One isoleucine on a strand of our target offers a binder two things at once: a greasy side chain to lean on and a backbone to hydrogen-bond with. The target is a plasmid stabilization system protein from Aquificae, and the binder is a nanobody. Every structure and binding outcome here is a prediction, with no affinity measurement behind it.

Here is the target: MYKLLISEVAEKDLEKFSVDERIFIAEKLKYLAENFEVLKRTKKVKKLQGYDNYYRFIISRKIRAIFETEDNKLIILILRVGKRKDIYKDLDL

And here is the starting nanobody: QLQLVESGGGLVQAGGSMRLSCAASRNVIFWNVGWHRQAPGKQRELVAKINILGPSYADSVKGRFTISRDNTKNTVYLQMNSLKVEDTAVYYCAASRSSGSQEYWGQGTQVTVSS

Structure prediction before any mutation:
């Protein structure tokens, strides 16, 4: 099972969501960490072009997460959480 | 900044139960939140913690203590059952960001277990 970390930038992103939305997002991020190897073979997880080990995860129809992995250490780091239309605007970390 | 306020401590007979509460000044859904305790003359020890992936416990309290949270109230609980005199300590709530090293601490609440 992967360890799940949330970046400071992603924590700020999460503050823009309601409490109910944050609870839902937390459940989905837990699911990602528990099932990453299966999910990476599905449409829910897509590797991002131009970056090694950066992925997009579909949380819901309108909500996405961007994350990176350190597979040797079994770490998932959530870099961004946002709406589908906005998720790539401030990807410059 | 994060402020943490513990409550629920007091005097209880051995074999009894007690529930501690840790109220956070903001939402901590994505944080690591835990309970530590310090008995007189001993080092402070981690008792239980909870994060997005679930709870974990020190061996000395497994099966007797349960950590849980209510994310709508920004509150983390420690349910303590089958209390022993050895559980007597000041209990502290502590929290940290998932990827940060800064820890925030409450002021503690005394738990005293009498025989």
């Amino acid at each position: 099972m992967y360890k799940l970390l949330i970046s400071e930038v992603a924590e700020k992103d999460l503050e823009k969501f309601s409490v109910d939305e944050r609870i839902f997002i937390a459940e989905k991020l837990k699911y990602l960490a528990e099932n990453f190897e299966v999910l990476k073979r599905t449409k829910k997880v897509k590797k991002l072009q131009g970056y090694d080990n950066y992925y997009r995860f579909i949380i819901s129809r309108k909500i996405r997460a961007i994350f990176e992995t350190e597979d040797n250490k079994l770490i998932i780091l959530i870099l961004r959480v946002g709406k589908r239309k906005d998720i790539y605007k401030d990807l410059d970390l | 900044q994060l402020q943490l306020v513990e409550s629920g401590g007091g005097l209880v007979q051995a074999g009894g139960s007690m529930r501690l509460s840790c109220a956070a000044s903001r939402n901590v859904i994505f944080w690591n939140v835990g309970w530590h305790r310090q008995a007189p003359g001993k080092q402070r020890e981690l008792v239980a913690k909870i994060n997005i992936l679930g709870p974990s416990y020190a061996d000395s309290v497994k099966g007797r203590f349960t950590i849980s949270r209510d994310n709508t109230k920004n509150t983390v609980y420690l349910q303590m059952n089958s209390l022993k005199v050895e559980d007597t300590a000041v209990y502290y709530c502590a929290a940290s960001r998932s990827s940060g090293s800064q820890e925030y601490w409450g002021q503690g609440t005394q738990v005293t277990v009498s025989s």

We number each chain sequentially, without an antibody scheme, which makes that isoleucine I6. In the binder's CDR1, R26 forms a salt bridge with target E15, I29 rests on target R22 and I23, and F30 sits among target I6, L14, R22 and A26. In CDR2, I52 meets target L4 and A26, and L53 meets target K3, L4 and K30. Framework N71 touches target I23. In CDR3, R97 pairs with target E11, while S98 and S99 hydrogen-bond to the backbone of target I6. Every replacement is made in the binder.

We begin in CDR3 with S99T, which may render the binder more potent than the starting design. The serine's hydrogen bond to target I6 gives way to threonine packing against target L5, and the neighboring S98 stops packing on that isoleucine. Threonine's extra methyl group suits a leucine, which plausibly pays for those losses. This mutant becomes the running best.

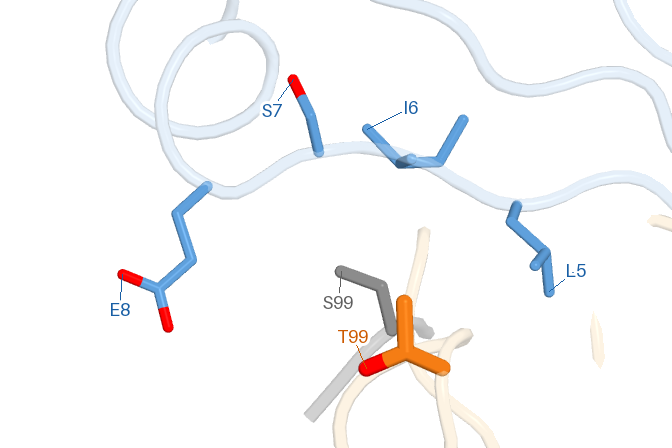
S99T is shown with target L5, I6, S7 and E8, the old side chain in gray, the new in orange and the target in blue. These views use one predicted model apiece and draw its polar contacts as dashes; the discussion ignores those that don't recur across predictions.

Next door, G100S is predicted to be favorable for binding. Neither residue keeps a contact with the target, so contacts don't explain the gain. Serine allows fewer backbone shapes than glycine and may steady the loop. We carry it forward with S99T.

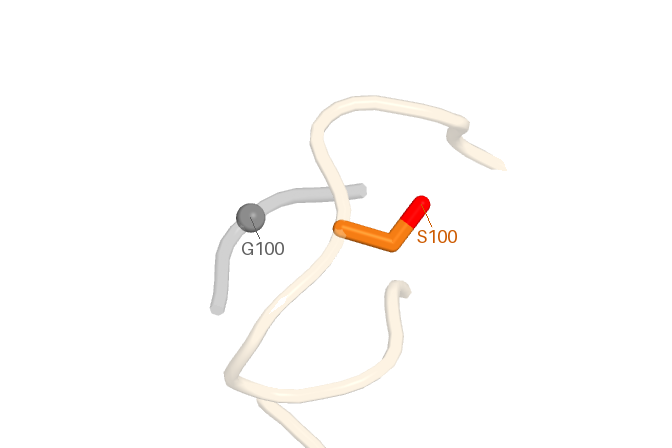
G100S is shown, with no target residue near enough to draw.

Introduced into the running best, S101P produces essentially no net change in computed binding. This CDR3 position has no lasting hold on the target before or after, and the loop seems to tolerate proline's rigid ring without profiting from it. We keep the serine.

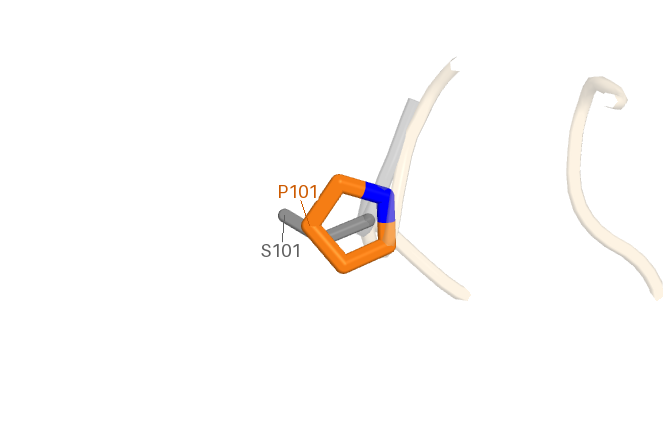
S101P appears without any target residue in drawing range.

In CDR1, R26K, N27G and I29V together may leave the binder far less potent than the running best. Beforehand, R26 pairs with target E15, N27 grazes target R22, and I29 lies against target I23. The mutant cannot be placed reliably on the target, so we have no new contacts to read. Shorter side chains and a looser backbone could both hurt, but we can't separate them, and we keep none of the three.

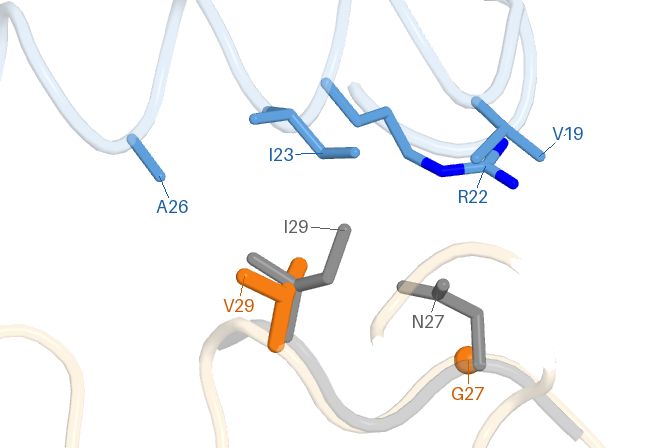
I29V and N27G are shown with target V19, R22, I23 and A26.

The combination of F30I, L53A and R97T is predicted to be strongly unfavorable. It removes the ring lodged between the target's strand and helices, trims the leucine that covers target L4 and K30, and takes away the charge that pairs with target E11. No dependable bound arrangement emerges. With all three loops altered, no single replacement takes the blame, and the running best stands.

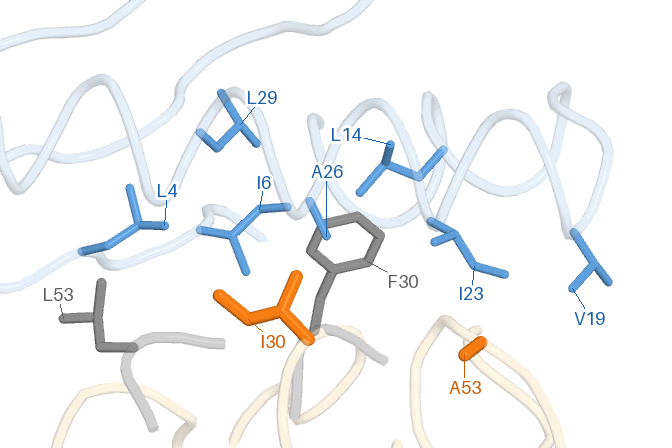
F30I and L53A are shown with target residues including L4, I6, L14 and A26.

Put into the running best, N27D, F30L and R97L produce a large loss in predicted binding. An acid replaces the asparagine that brushes target R22, the aromatic ring becomes a smaller branched group, and leucine cannot form a salt bridge with target E11. Any of these might matter, but the modelled complex is too uncertain to say which. We set this mutant aside.

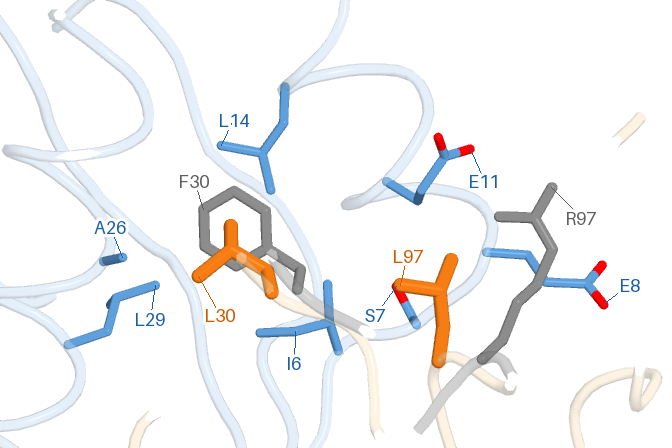
F30L and R97L are shown with target residues including I6, E8, E11 and L14.

F30W, R97K and S98N may make the binder much less potent than the running best. On paper they are conservative, keeping an aromatic near target L14, a positive charge near target E11 and a polar group near the target's strand. Yet the mutant has no trustworthy placement, which suggests that size and geometry matter at one or more of these positions. We drop all three.

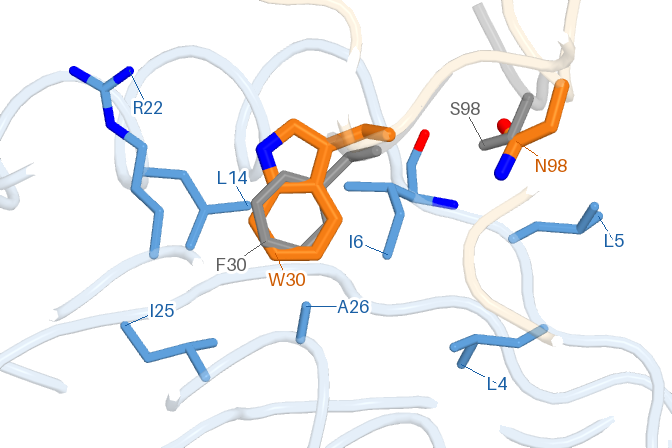
F30W and S98N are shown with target residues including L5, I6, L14 and R22.

S98E, on its own, is strongly unfavorable for predicted binding. Glutamate still lies against target L5 and gains a salt bridge to target K3, while binder R97 gains one to target E8. But the hydrogen bond to the backbone of target I6 disappears, and binder F30 loses touch with target R22. The likely lesson is that new charge pairs don't make up for a small residue fitted closely to the strand. Serine stays.

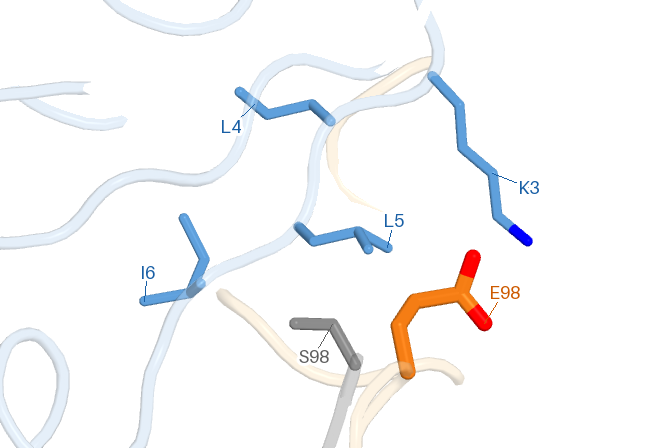
S98E is shown beside target K3, L4, L5 and I6.

Introduced into CDR2 of the running best, I52L produces a loss in modelled binding. Both isomers touch target L4 and A26, so the partners alone don't tell us why. Perhaps isoleucine, branching nearer the backbone, fits this hydrophobic patch more snugly. We retain it.

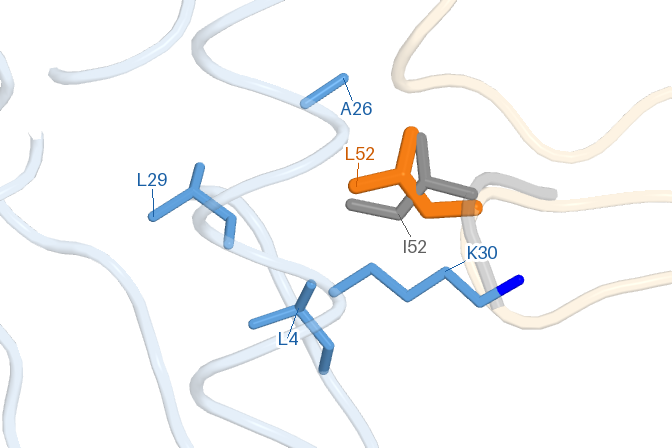
I52L is shown with target L4, A26, L29 and K30.

F30M may render the binder far less potent than the running best. Methionine still reaches target I6, L14 and A26, but no longer R22. A flexible chain is probably a poor substitute for a flat, rigid ring here, even though both are hydrophobic. The running best is unchanged.

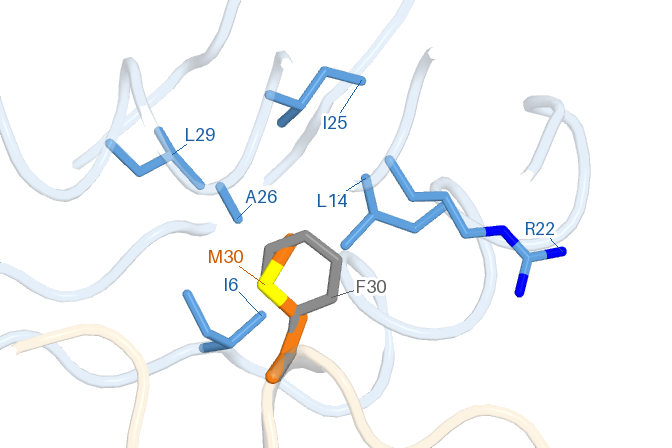
F30M is shown among target I6, L14, R22, I25, A26 and L29.

F30W, now by itself, is computed to be highly unfavorable. Tryptophan keeps all of phenylalanine's partners and adds target E11 and I25, while binder R97 picks up packing and a salt bridge with target E8. So touching more of the target need not help. The larger ring may crowd the pocket, though the contacts don't establish that, and we keep phenylalanine.

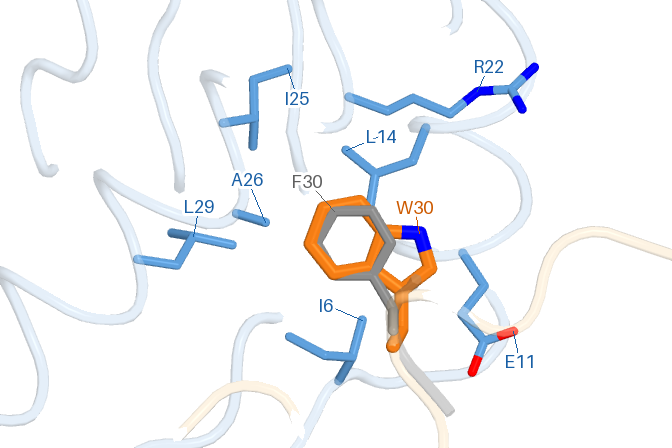
F30W is shown among target residues including I6, E11, L14, R22 and I25.

Placed in the running best, F30D produces a steep loss in expected binding. The ring's contacts with target I6, L14, R22 and A26 give way to a complex we cannot model with confidence. Aspartate is short and charged, and burying it in these largely nonpolar surroundings would presumably be costly. We discard it.

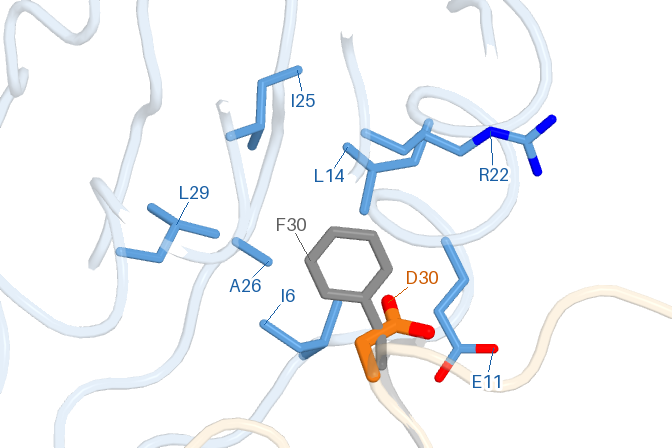
F30D is laid onto the earlier design's pose, near target residues including I6, L14, R22 and A26.

Together, I29L, N51D and P55T may make the binder more potent than the running best. In CDR1, the isoleucine by now rests only on target I23, whereas leucine spreads along the helix across target R22, I23 and A26. The two CDR2 positions have no persistent target contact in either form. Broader helix packing is an attractive explanation, but no mutant isolates it. All three replacements join the running best.

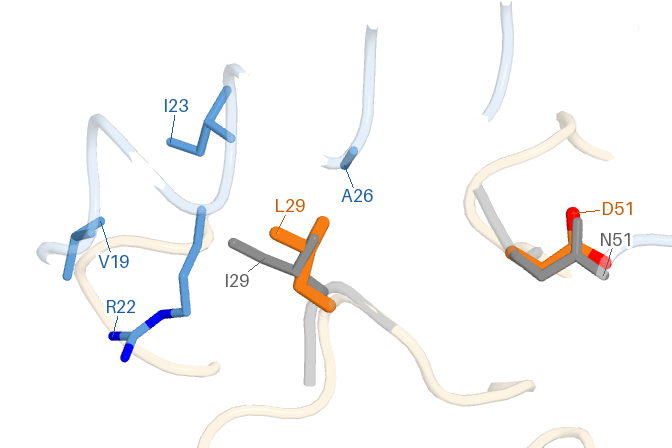
I29L and N51D are shown with target V19, R22, I23 and A26.

F30H is predicted to be very unfavorable for binding. Histidine keeps a flat ring, but a smaller and more polar one, and the mutant finds no convincing position on the target. The pocket lined by target I6, L14 and A26 seems to need a ring that is also hydrophobic. Phenylalanine remains.

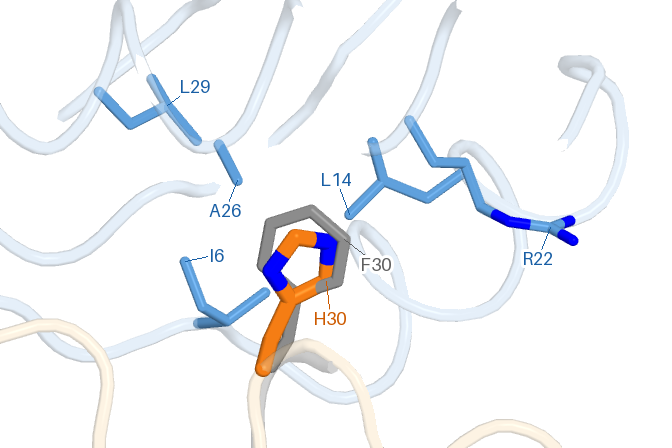
F30H is overlaid on the earlier design's pose, with target I6, L14, R22, A26 and L29.

Introduced into the running best, V28I and W31M in CDR1, with Q102T in CDR3, produce a loss in predicted binding. Binder W31 only skims target E11, and methionine makes no stable contact. The other two positions have none before or after, and binder R97 gains packing on target E11. The contacts explain little, so altered loop support is only a guess. We leave these out.

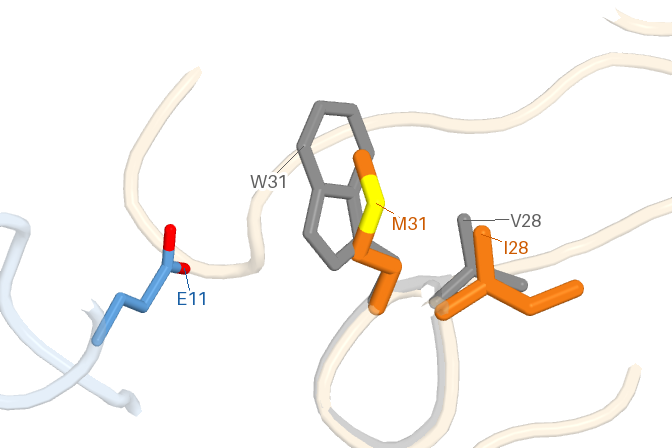
W31M and V28I are shown with target E11.

S96R may leave the binder about as potent as the running best. Neither side chain at this CDR3 position engages the target steadily. The neighboring R97 gains packing against target E11, apparently to little effect, and we stay with serine.

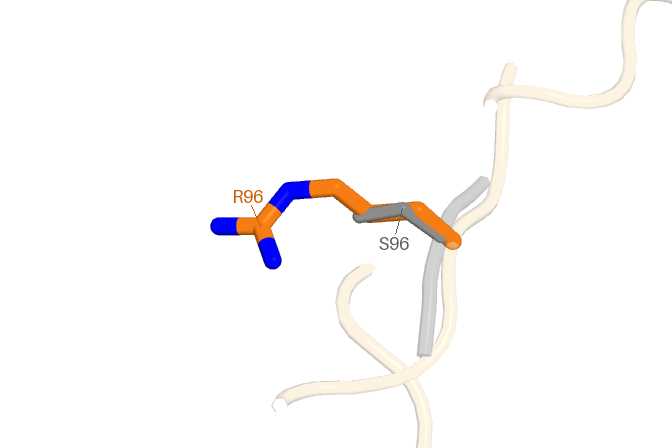
S96R is shown, with no target residue close enough to include.

In CDR2, S56D is expected to be roughly neutral for binding. Neither serine nor aspartate holds on to the target, so the new charge probably just faces solvent. We don't carry it forward.

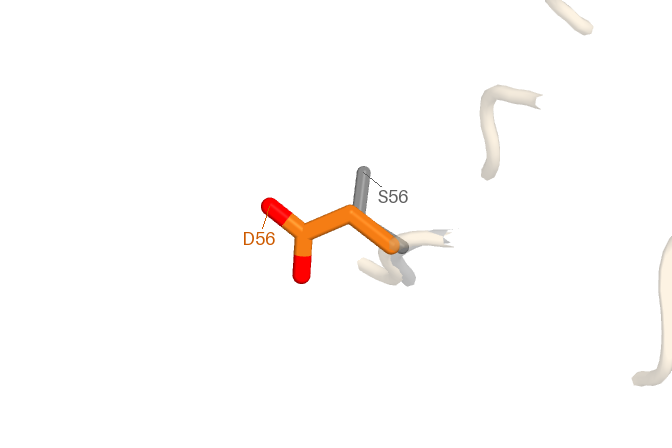
S56D is shown, with the target too distant to draw.

The best design overall therefore carries I29L, N51D, P55T, S99T and G100S. It is predicted to bind far better than the starting nanobody, and its interface is modelled with confidence.

Here is its sequence: QLQLVESGGGLVQAGGSMRLSCAASRNVLFWNVGWHRQAPGKQRELVAKIDILGTSYADSVKGRFTISRDNTKNTVYLQMNSLKVEDTAVYYCAASRSTSSQEYWGQGTQVTVSS

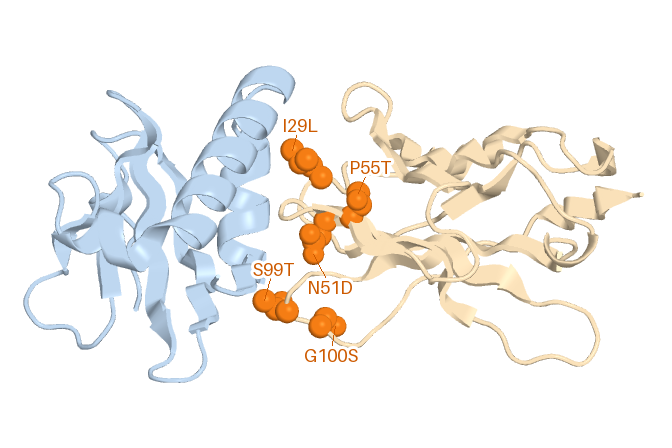
The whole final complex is shown with the target in pale blue, the binder in pale orange and the side chains that differ from the start as orange spheres.

So what does this target want? Above all, the predictions favor phenylalanine at binder position 30, set among target I6, L14, R22 and A26. Around it they favor aliphatic side chains: isoleucine rather than leucine at 52, against target L4, and leucines at 29, along the helix, and at 53, over target L4 and K30. Those two leucines are tested only in combinations, and framework N71, on target I23, is never varied.

In CDR3, the predictions favor serine at 98, hydrogen-bonded to the backbone of target I6, followed by threonine and serine, although neither of those holds a steady contact in the final complex. Binder R97 suits the acidic target E8 and E11, with the caution that it is never replaced alone. What the predictions argue against is a larger, more flexible or more polar residue at position 30, and trading the backbone hydrogen bond at 98 for a salt bridge.